The target was SsrA-binding protein, which works with tmRNA to rescue stalled bacterial ribosomes. The site combined its N-terminal loop, a short helix and neighbouring strands, and the binder was a nanobody. All structures and binding effects reported here were computed, and none was measured.

Target sequence: MCYNVPVPVLAQNKRAHFDYEILETFEAGLVLVGHEVKSVKAGRAGIPGAHVIIRGNEAYIVGMHIPPWQEANMPAGYDADRTRKVLLTRDEIKHLIGKTAQKGLTIVPLGVYTKHGLVKLRLGLGRGKKKTDKRQTIKARESKRSIDRTLKGSA

Starting nanobody: DVQLVESGGGLVQPGGSLRLSCAASGRTFSLAIMGWFRQAPGKEREFIGAINLWTDSPYYAVSEKGRFTISRDNSKNTLYLQMNSLRPEDTAVYYCAAAFLGYGEFTESDADYWGQGTLVTVSS

Backbone model:
């Protein structure tokens, strides 16, 4: 057993660095209701496919999934995929407004964690990678592995 | 991209102390975790400890309880390993590693970047 138990990362977008060239990262707050906090801290949040938008000088995360903590105590009509407010500084919002006006840039969540008991997001400003680039990367990696096996086997 | 450079290795007497450094450069903002591994002659590479860069939370392998401490400088670009009460079995090449993803346990296969290593020799 480790003698400083790590504070867990509660969710990660494992494909983010595959799908995007990450140019900048930010720590952000996340506005949650009480039952959502419990679900997120239990590691039940989903962020693959989610993204952050800036509207009206505020930031929002779209497509983040937070399942109900206890169905018996849920408000009627709870939407696990509801849009949620993201907390960034005024300077960060101004910066991101300028950046997201540029073609091909988007804000994606990289991870969910806690800091001083509060739920935080790690956000990345990223440029999407083309399908051809992803296929060529996978193909080159598979070719390298095949070549390595052949060289070892023929020795 | 990210480059890791270890320093501080050398020869030390049993019972002594040594502080290793790992300087990170490049796109360090993208990293989620940094940690230390070691490999003694004829053995597999062994996890020592790591720090999650998002939470600033260090953790250690059970086998290293109480002797080793991981910390960072104020710039957050240099990782340290303070090793105390060194023994001959601590003789190894010590490696710094880093990754974009910060799982609870940091494994050798999770590392995206490695340093070239620094040799620590503990001689009687």
């Amino acid at each position: 057993m480790c003698y400083n138990v790590p504070v867990p990362v509660l969710a990660q977008n494992k494909r983010a660095h595959f799908d995007y060239e990450i140019l900048e990262t930010f720590e952000a707050g996340l506005v949650l209701v009480g039952h959502e906090v419990k679900s997120v801290k239990a590691g039940r949040a989903g962020i693959p496919g989610a993204h952050v938008i800036i509207r009206g000088n505020e930031a929002y995360i779209v497509g983040m999934h937070i399942p109900p903590w206890q169905e018996a105590n849920m408000p009627a009509g709870y939407d696990a995929d509801r849009t949620r407010k993201v907390l960034l500084t005024r300077d960060e919002i101004k910066h991101l407004i300028g950046k997201t006006a540029q073609k091909g840039l988007t804000i994606v969540p990289l991870g969910v964690y806690t800091k001083h008991g509060l739920v935080k997001l790690r956000l990345g400003l990223g440029r999407g990678k083309k399908k051809t680039d992803k296929r060529q990367t996978i193909k080159a990696r598979e070719s390298k592995r095949s070549i390595d096996r052949t060289l070892k086997g023929s020795a | 991209d990210v480059q890791l450079v270890e320093s501080g290795g050398g020869l030390v007497q049993p019972g002594g102390s040594l502080r290793l450094s790992c300087a990170a450069s490049g796109r360090t903002f993208s990293l989620a975790i940094m940690g230390w591994f070691r490999q003694a002659p004829g053995k597999e590479r062994e996890f020592i400890g790591a720090i999650n860069l998002w939470t600033d939370s260090p953790y250690y392998a059970v086998s290293e309880k109480g002797r080793f401490t991981i910390s960072r400088d104020n710039s957050k670009n240099t990782l340290y390993l303070q090793m105390n009460s060194l023994r001959p079995e601590d003789t190894a090449v010590y490696y710094c590693a880093a990754a974009f993803l910060g799982y609870g346990e940091f494994t050798e296969s999770d590392a995206d970047y490695w340093g070239q290593g620094t040799l620590v020799t503990v001689s009687s």

Residues were numbered sequentially along each chain, without an antibody numbering scheme. In the starting model, CDR1 lay along target residues Ile22 to Thr25, CDR2 met the N-terminal loop and the strand surface around target Leu110, and CDR3 reached target Gln12, Lys14 and His17. Each design was made from, and compared with, the best so far, termed the incumbent.

## Design 1: R27E

With R27E in CDR1, the predicted association with the target seemed to hold, and the starting design remained the incumbent. Arg27 had formed a hydrogen bond to the backbone of target Ile22, whereas glutamate lost that bond and sat near the like charge of target Glu21. That neither change carried an evident cost suggested that this position contributed little.

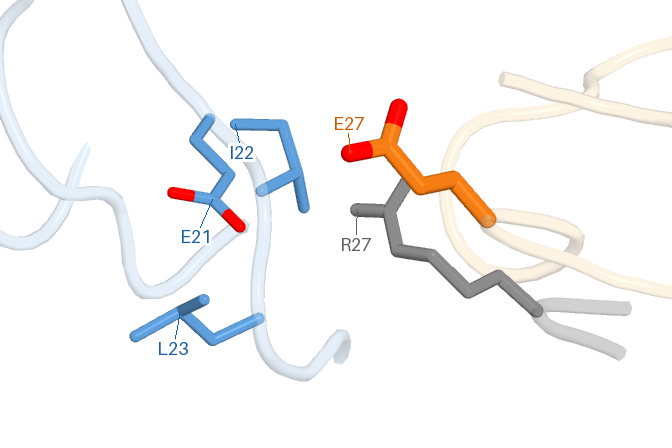
R27E beside target Glu21, Ile22 and Leu23, with the old side chain in gray, the new one in orange and target residues in blue. Dashes in these pictures mark polar contacts in a single prediction; a bond that most other predictions lack is treated as absent in the text.

## Design 2: W54E

The W54E mutation in CDR2 severely hurt predicted binding and was discarded. Trp54 had rested against target Val9, Leu110, Gly111, Tyr113 and Arg122, but the glutamate variant could not be placed reliably. A small, charged side chain was probably a poor match for this largely nonpolar patch, despite the arginine nearby.

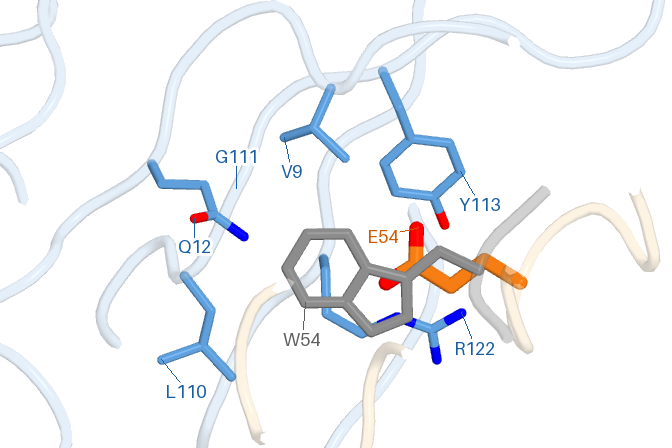
W54E laid onto the incumbent's pose, with target Val9, Leu110, Tyr113 and Arg122.

## Design 3: W54F, P58T and F100N

Computationally, the binder carrying W54F, P58T and F100N bound far less favorably than the incumbent. Besides altering Trp54, it replaced Pro58 in CDR2, which had grazed target Asn4, and Phe100 in CDR3, which had leaned on target His17. No dependable pose emerged, and this design alone could not apportion the loss.

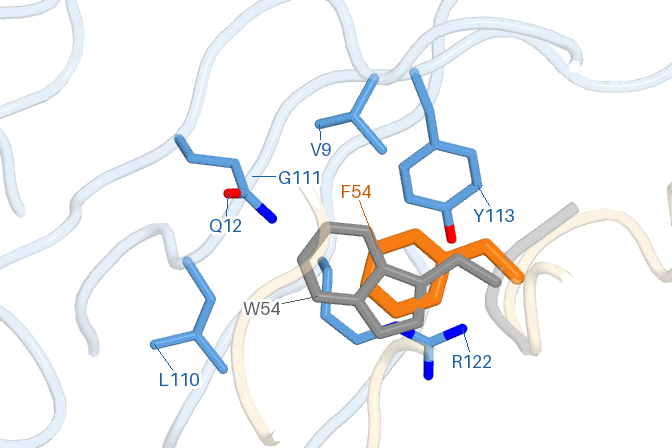
W54F superimposed on the incumbent's pose, among target Val9, Leu110, Tyr113 and Arg122.

## Design 4: W54F, T55L and G104V

With W54F, T55L and G104V, the modelled association deteriorated sharply. Thr55 in CDR2 had contacted target Val7 and Tyr113, while Gly104 in CDR3 had no steady partner. Nonpolar bulk at these positions did not rescue a binder lacking Trp54, and its pose was too uncertain to reveal new contacts.

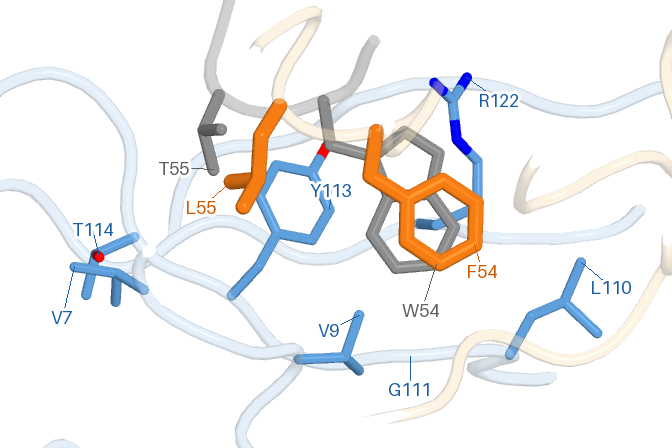
W54F and T55L with target Val7, Val9, Leu110, Tyr113 and Arg122.

## Design 5: W54F and A99G

Pairing W54F with A99G greatly hurt predicted binding. Ala99 in CDR3 had made no consistent contact with the target, so any effect of glycine was presumably indirect, perhaps through loop flexibility. The complex again had no reliable geometry, and the recurring W54F mutation was the likelier cause.

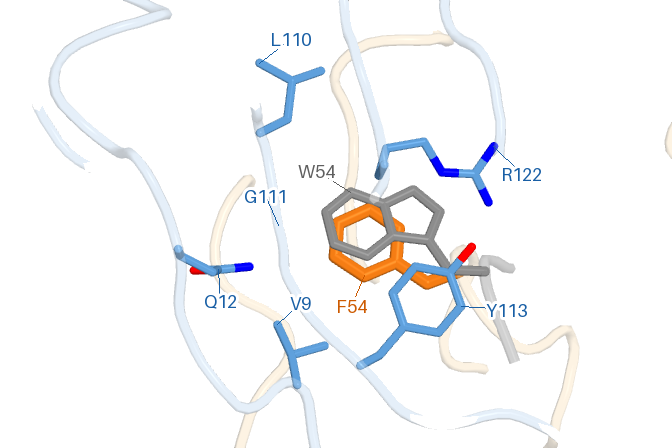
W54F against target Val9, Leu110, Gly111, Tyr113 and Arg122.

## Design 6: R27W and Y103K

The binder carrying R27W and Y103K was computed to bind much less favorably than the incumbent, with no well-defined pose. Arg27 had bonded to the backbone of target Ile22, and Tyr103 in CDR3 had both lain against and hydrogen-bonded to target Lys14. Lysine at 103 may have replaced those contacts with charge repulsion, although the bulky tryptophan at 27 could also have contributed.

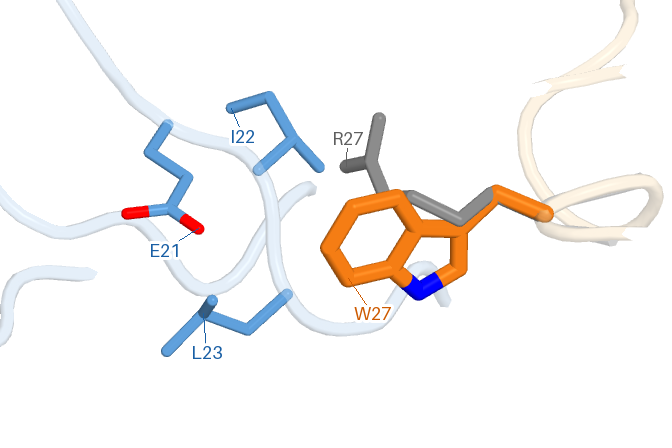
R27W laid onto the incumbent's pose, beside target Glu21, Ile22 and Leu23.

## Design 7: W54F

With W54F alone, the predicted association deteriorated markedly, and the binder could not be positioned with confidence. This mutation was therefore sufficient for a loss like those of designs 3 to 5, leaving their other mutations unjudged. Aromatic character was apparently not enough: the larger indole of tryptophan may have been needed to span the patch formed by target Val9, Leu110, Gly111, Tyr113 and Arg122.

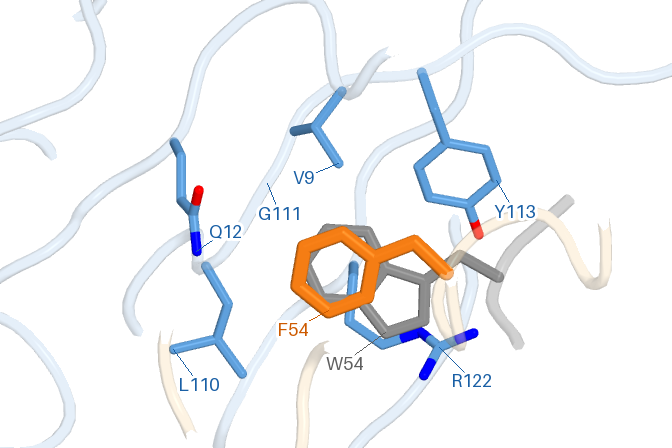
W54F surrounded by target Val9, Gln12, Leu110, Gly111, Tyr113 and Arg122.

## Design 8: G104P

The G104P mutation in CDR3 helped predicted binding, and this design became the incumbent. Glycine had lacked a steady target contact, and proline only brushed target Pro6. So light a contact hardly explained the gain. Proline restricts the backbone where glycine frees it, and may have steadied the loop in a suitable conformation.

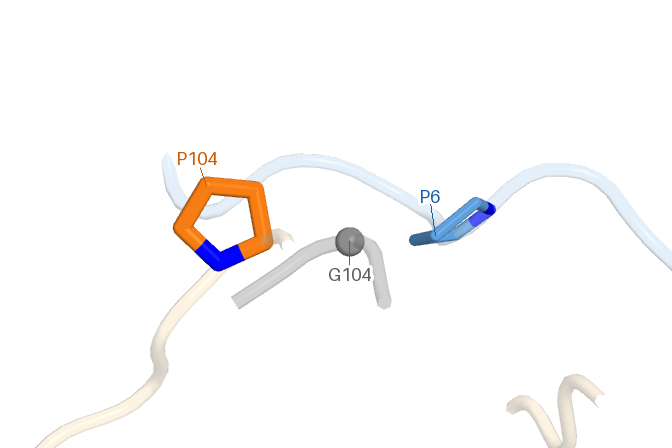
G104P next to target Pro6.

## Design 9: R27F and N52M

Computationally, the binder carrying R27F and N52M bound far less favorably than the new incumbent and had no trustworthy pose. Arg27 had bonded to the backbone of target Ile22, and Asn52 in CDR2 had lightly touched target Val9. Methionine may have crowded the region around binder Trp54, or position 27 may have tolerated aromatic rings poorly, but neither mutation was tested alone.

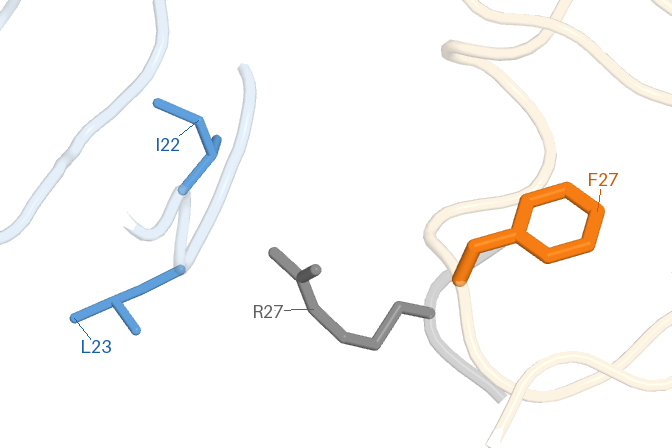
R27F placed on the incumbent's pose, near target Ile22 and Leu23.

## Design 10: S57M, P104T and Y113F

With S57M, P104T and Y113F, the modelled association improved, and all three were carried forward. In CDR2, Ser57 had rested on target Val7, whereas methionine just reached target Pro6. Thr104 traded proline's marginal contact with target Pro6 for equally light ones with Val5 and Pro8. The binder's own residue 113, in CDR3, had no steady target contact before or after.

Elsewhere, framework residues Phe47 and Lys65 gained contacts with target Cys2 and Tyr3, respectively. A closer fit to the N-terminal loop was thus plausible, though no single mutation could be credited.

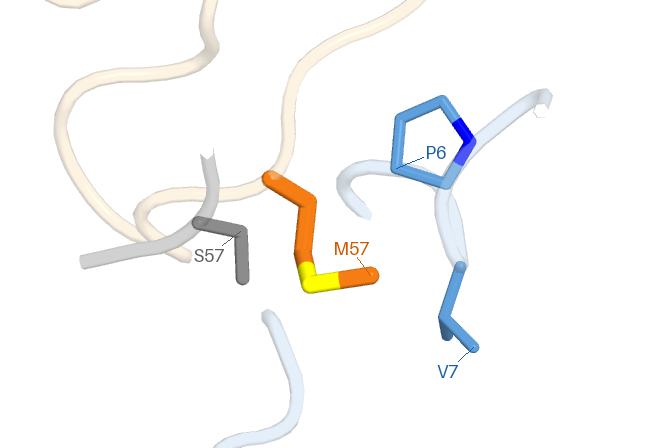
S57M alongside target Pro6 and Val7.

## Design 11: W54E and T104Y

Together, W54E and T104Y badly hurt predicted binding and left the pose unresolved. Thr104 had only skimmed target Val5 and Pro8, while Trp54 had still covered the patch around target Leu110. Given design 2, glutamate probably sufficed for the loss, masking any effect of the tyrosine.

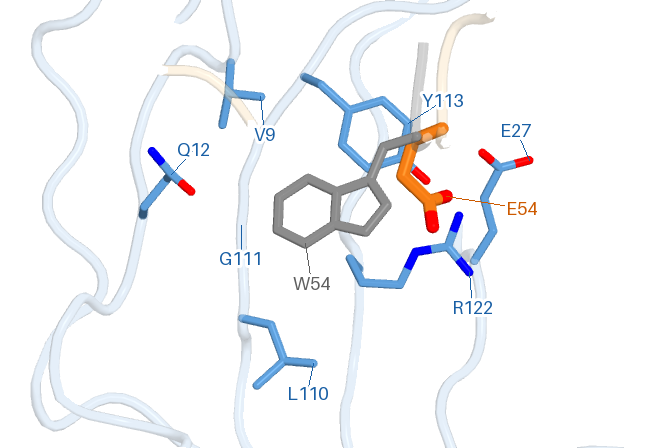
W54E overlaid on the incumbent's pose, with target Val9, Glu27, Leu110, Tyr113 and Arg122.

## Design 12: F29A, P58A and F100E

The binder carrying F29A, P58A and F100E was predicted to bind less favorably than the incumbent. Phe29 in CDR1 had lain along target Ile22 to Thr25, with a backbone hydrogen bond to Thr25, and alanine kept only glancing contacts. Ala58 grazed target Asn4 as proline had. Glu100 stayed against target His17, adding a backbone hydrogen bond to it and a salt bridge to target Arg141.

Binder Arg27 also exchanged its bond to target Ile22 for a salt bridge with Glu21. The new polar contacts apparently did not make up for the lost aromatic packing.

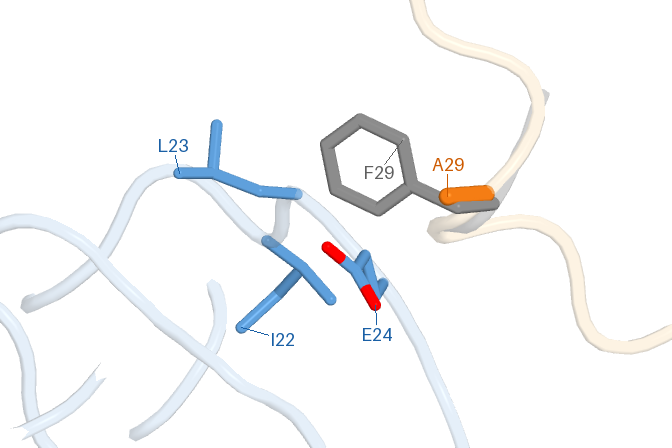
F29A with target Ile22, Leu23 and Glu24, the incumbent laid onto the new pose.

## Design 13: W54Q

With W54Q, the computed association deteriorated steeply, and no reliable pose remained. Glutamine resembles glutamate in size but is neutral, so charge alone was unlikely to explain the earlier losses. All three replacements tried were consistent with a need for tryptophan's broad ring against the surface around target Val9 and Leu110.

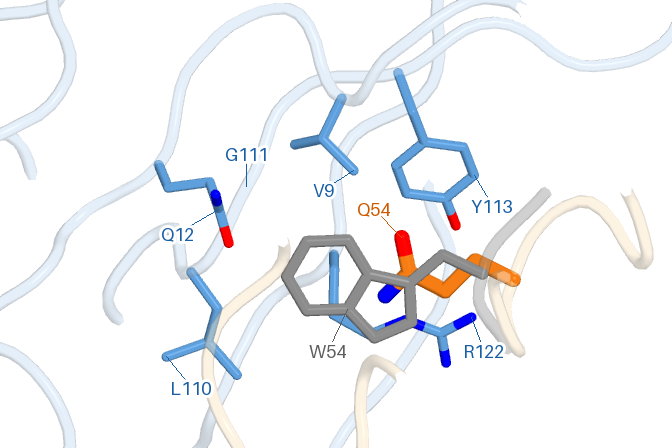
W54Q laid onto the incumbent's pose, among target Val9, Leu110, Tyr113 and Arg122.

## Design 14: F29L, Y59F and F113W

The combination of F29L, Y59F and F113W strongly hurt predicted binding. Leu29 only skirted target Leu23 to Thr25 and lacked phenylalanine's backbone bond to Thr25. In CDR2, Phe59 kept tyrosine's contact with target Pro6 but not Cys2, while binder residue 113 still had no steady partner.

Binder Arg27 lost its bond to target Ile22 and approached the like-charged Lys129. Binder Lys65 left target Tyr3, although Thr104 settled against target Pro8. The loss may have reflected loosening at several points.

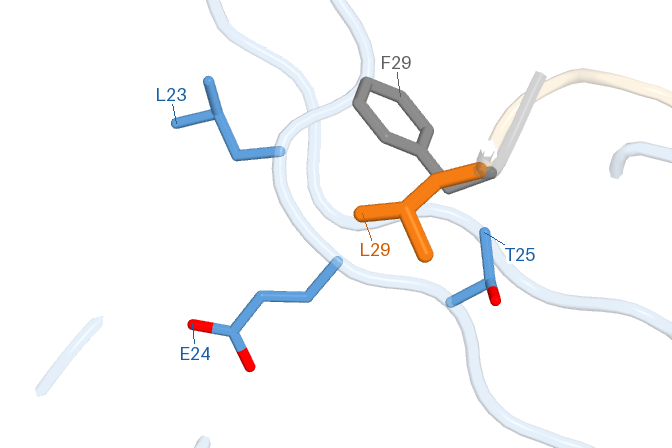
F29L with target Leu23, Glu24 and Thr25, the incumbent superimposed on the new pose.

## Design 15: L101Y and G102F

Computationally, the binder carrying L101Y and G102F in CDR3 bound more favorably than the incumbent and replaced it. Leu101 had contacted target Gln12 and Lys14, whereas tyrosine lay against Lys14 and His17 and hydrogen-bonded to the backbone of both. Phe102 preserved glycine's backbone bond to target Gln12 and added packing against Val9.

The pose shifted, separating binder Phe47 and Tyr59 from target Cys2 and ending the packing of Phe29 against target Thr25. The added aromatic surface and hydrogen bonds probably outweighed these losses, though the mutations were not tested separately.

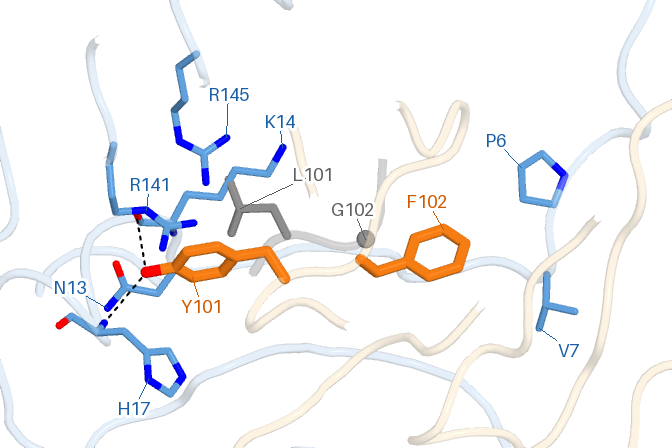
L101Y and G102F with target Pro6, Val7, Asn13, Lys14, His17 and Arg141.

## Design 16: F29A and F102Y

With F29A and F102Y, the predicted association deteriorated, and the incumbent was retained. Ala29 again gave up close packing along target Ile22 to Glu24 and the backbone bond to Thr25. Tyr102 kept the contacts with target Val9 and Gln12, and also met Val7 and bonded to its backbone.

Binder Arg27 moved from target Ile22 to a salt bridge with Glu21, and Tyr101 lost its bond to target His17. Truncation of Phe29, shared with design 12, was the likelier cause, but a cost from F102Y could not be excluded.

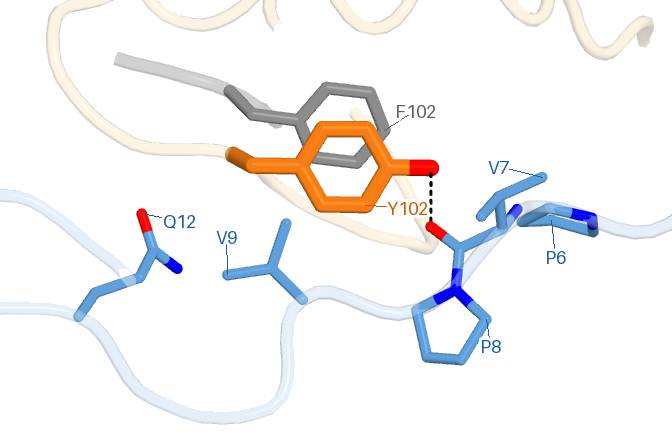
F102Y beside target Pro6, Val7, Pro8, Val9 and Gln12.

## Preferences of the target

Design 15 was the best overall, with a confidently modelled interface and far better predicted binding than the starting nanobody. It differed from the start by S57M, L101Y, G102F, G104T and Y113F.

Its sequence was: DVQLVESGGGLVQPGGSLRLSCAASGRTFSLAIMGWFRQAPGKEREFIGAINLWTDMPYYAVSEKGRFTISRDNSKNTLYLQMNSLRPEDTAVYYCAAAFYFYTEFTESDADFWGQGTLVTVSS

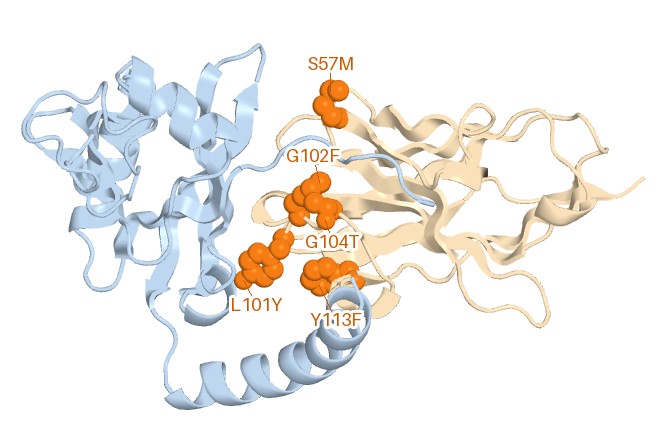
The final complex, with the target in pale blue, the binder in pale orange and side chains that differ from the start as orange spheres.

The predictions favored an interface carried by aromatic residues from all three CDRs. The clearest preference was for tryptophan at binder position 54, against target Val9, Leu110, Gly111, Tyr113 and Arg122. Phenylalanine appeared to suit position 29, along target Ile22 to Thr25, although it was only replaced alongside other mutations. In CDR3, the favored pair was Tyr101, whose ring and hydroxyl suited target Lys14 and His17, and Phe102, against target Val9.

Around this core, binder Thr55, Met57, Tyr59 and Val62 lined the target's N-terminal loop, Phe100 met target His17, and Ala111 and Asp112 made polar contacts with target Lys144 and Arg141, respectively. Position 104 favored proline over glycine and also accommodated threonine, while position 27 tolerated charge reversal.

The predictions argued against smaller or polar replacements for Trp54 and, less directly, against shrinking Phe29. Aromatic residues at 27, methionine at 52 and lysine at 103 warranted caution, having appeared only in poorly ranked combinations. Salt bridges gained at the expense of aromatic packing were not a trade that the predictions favored.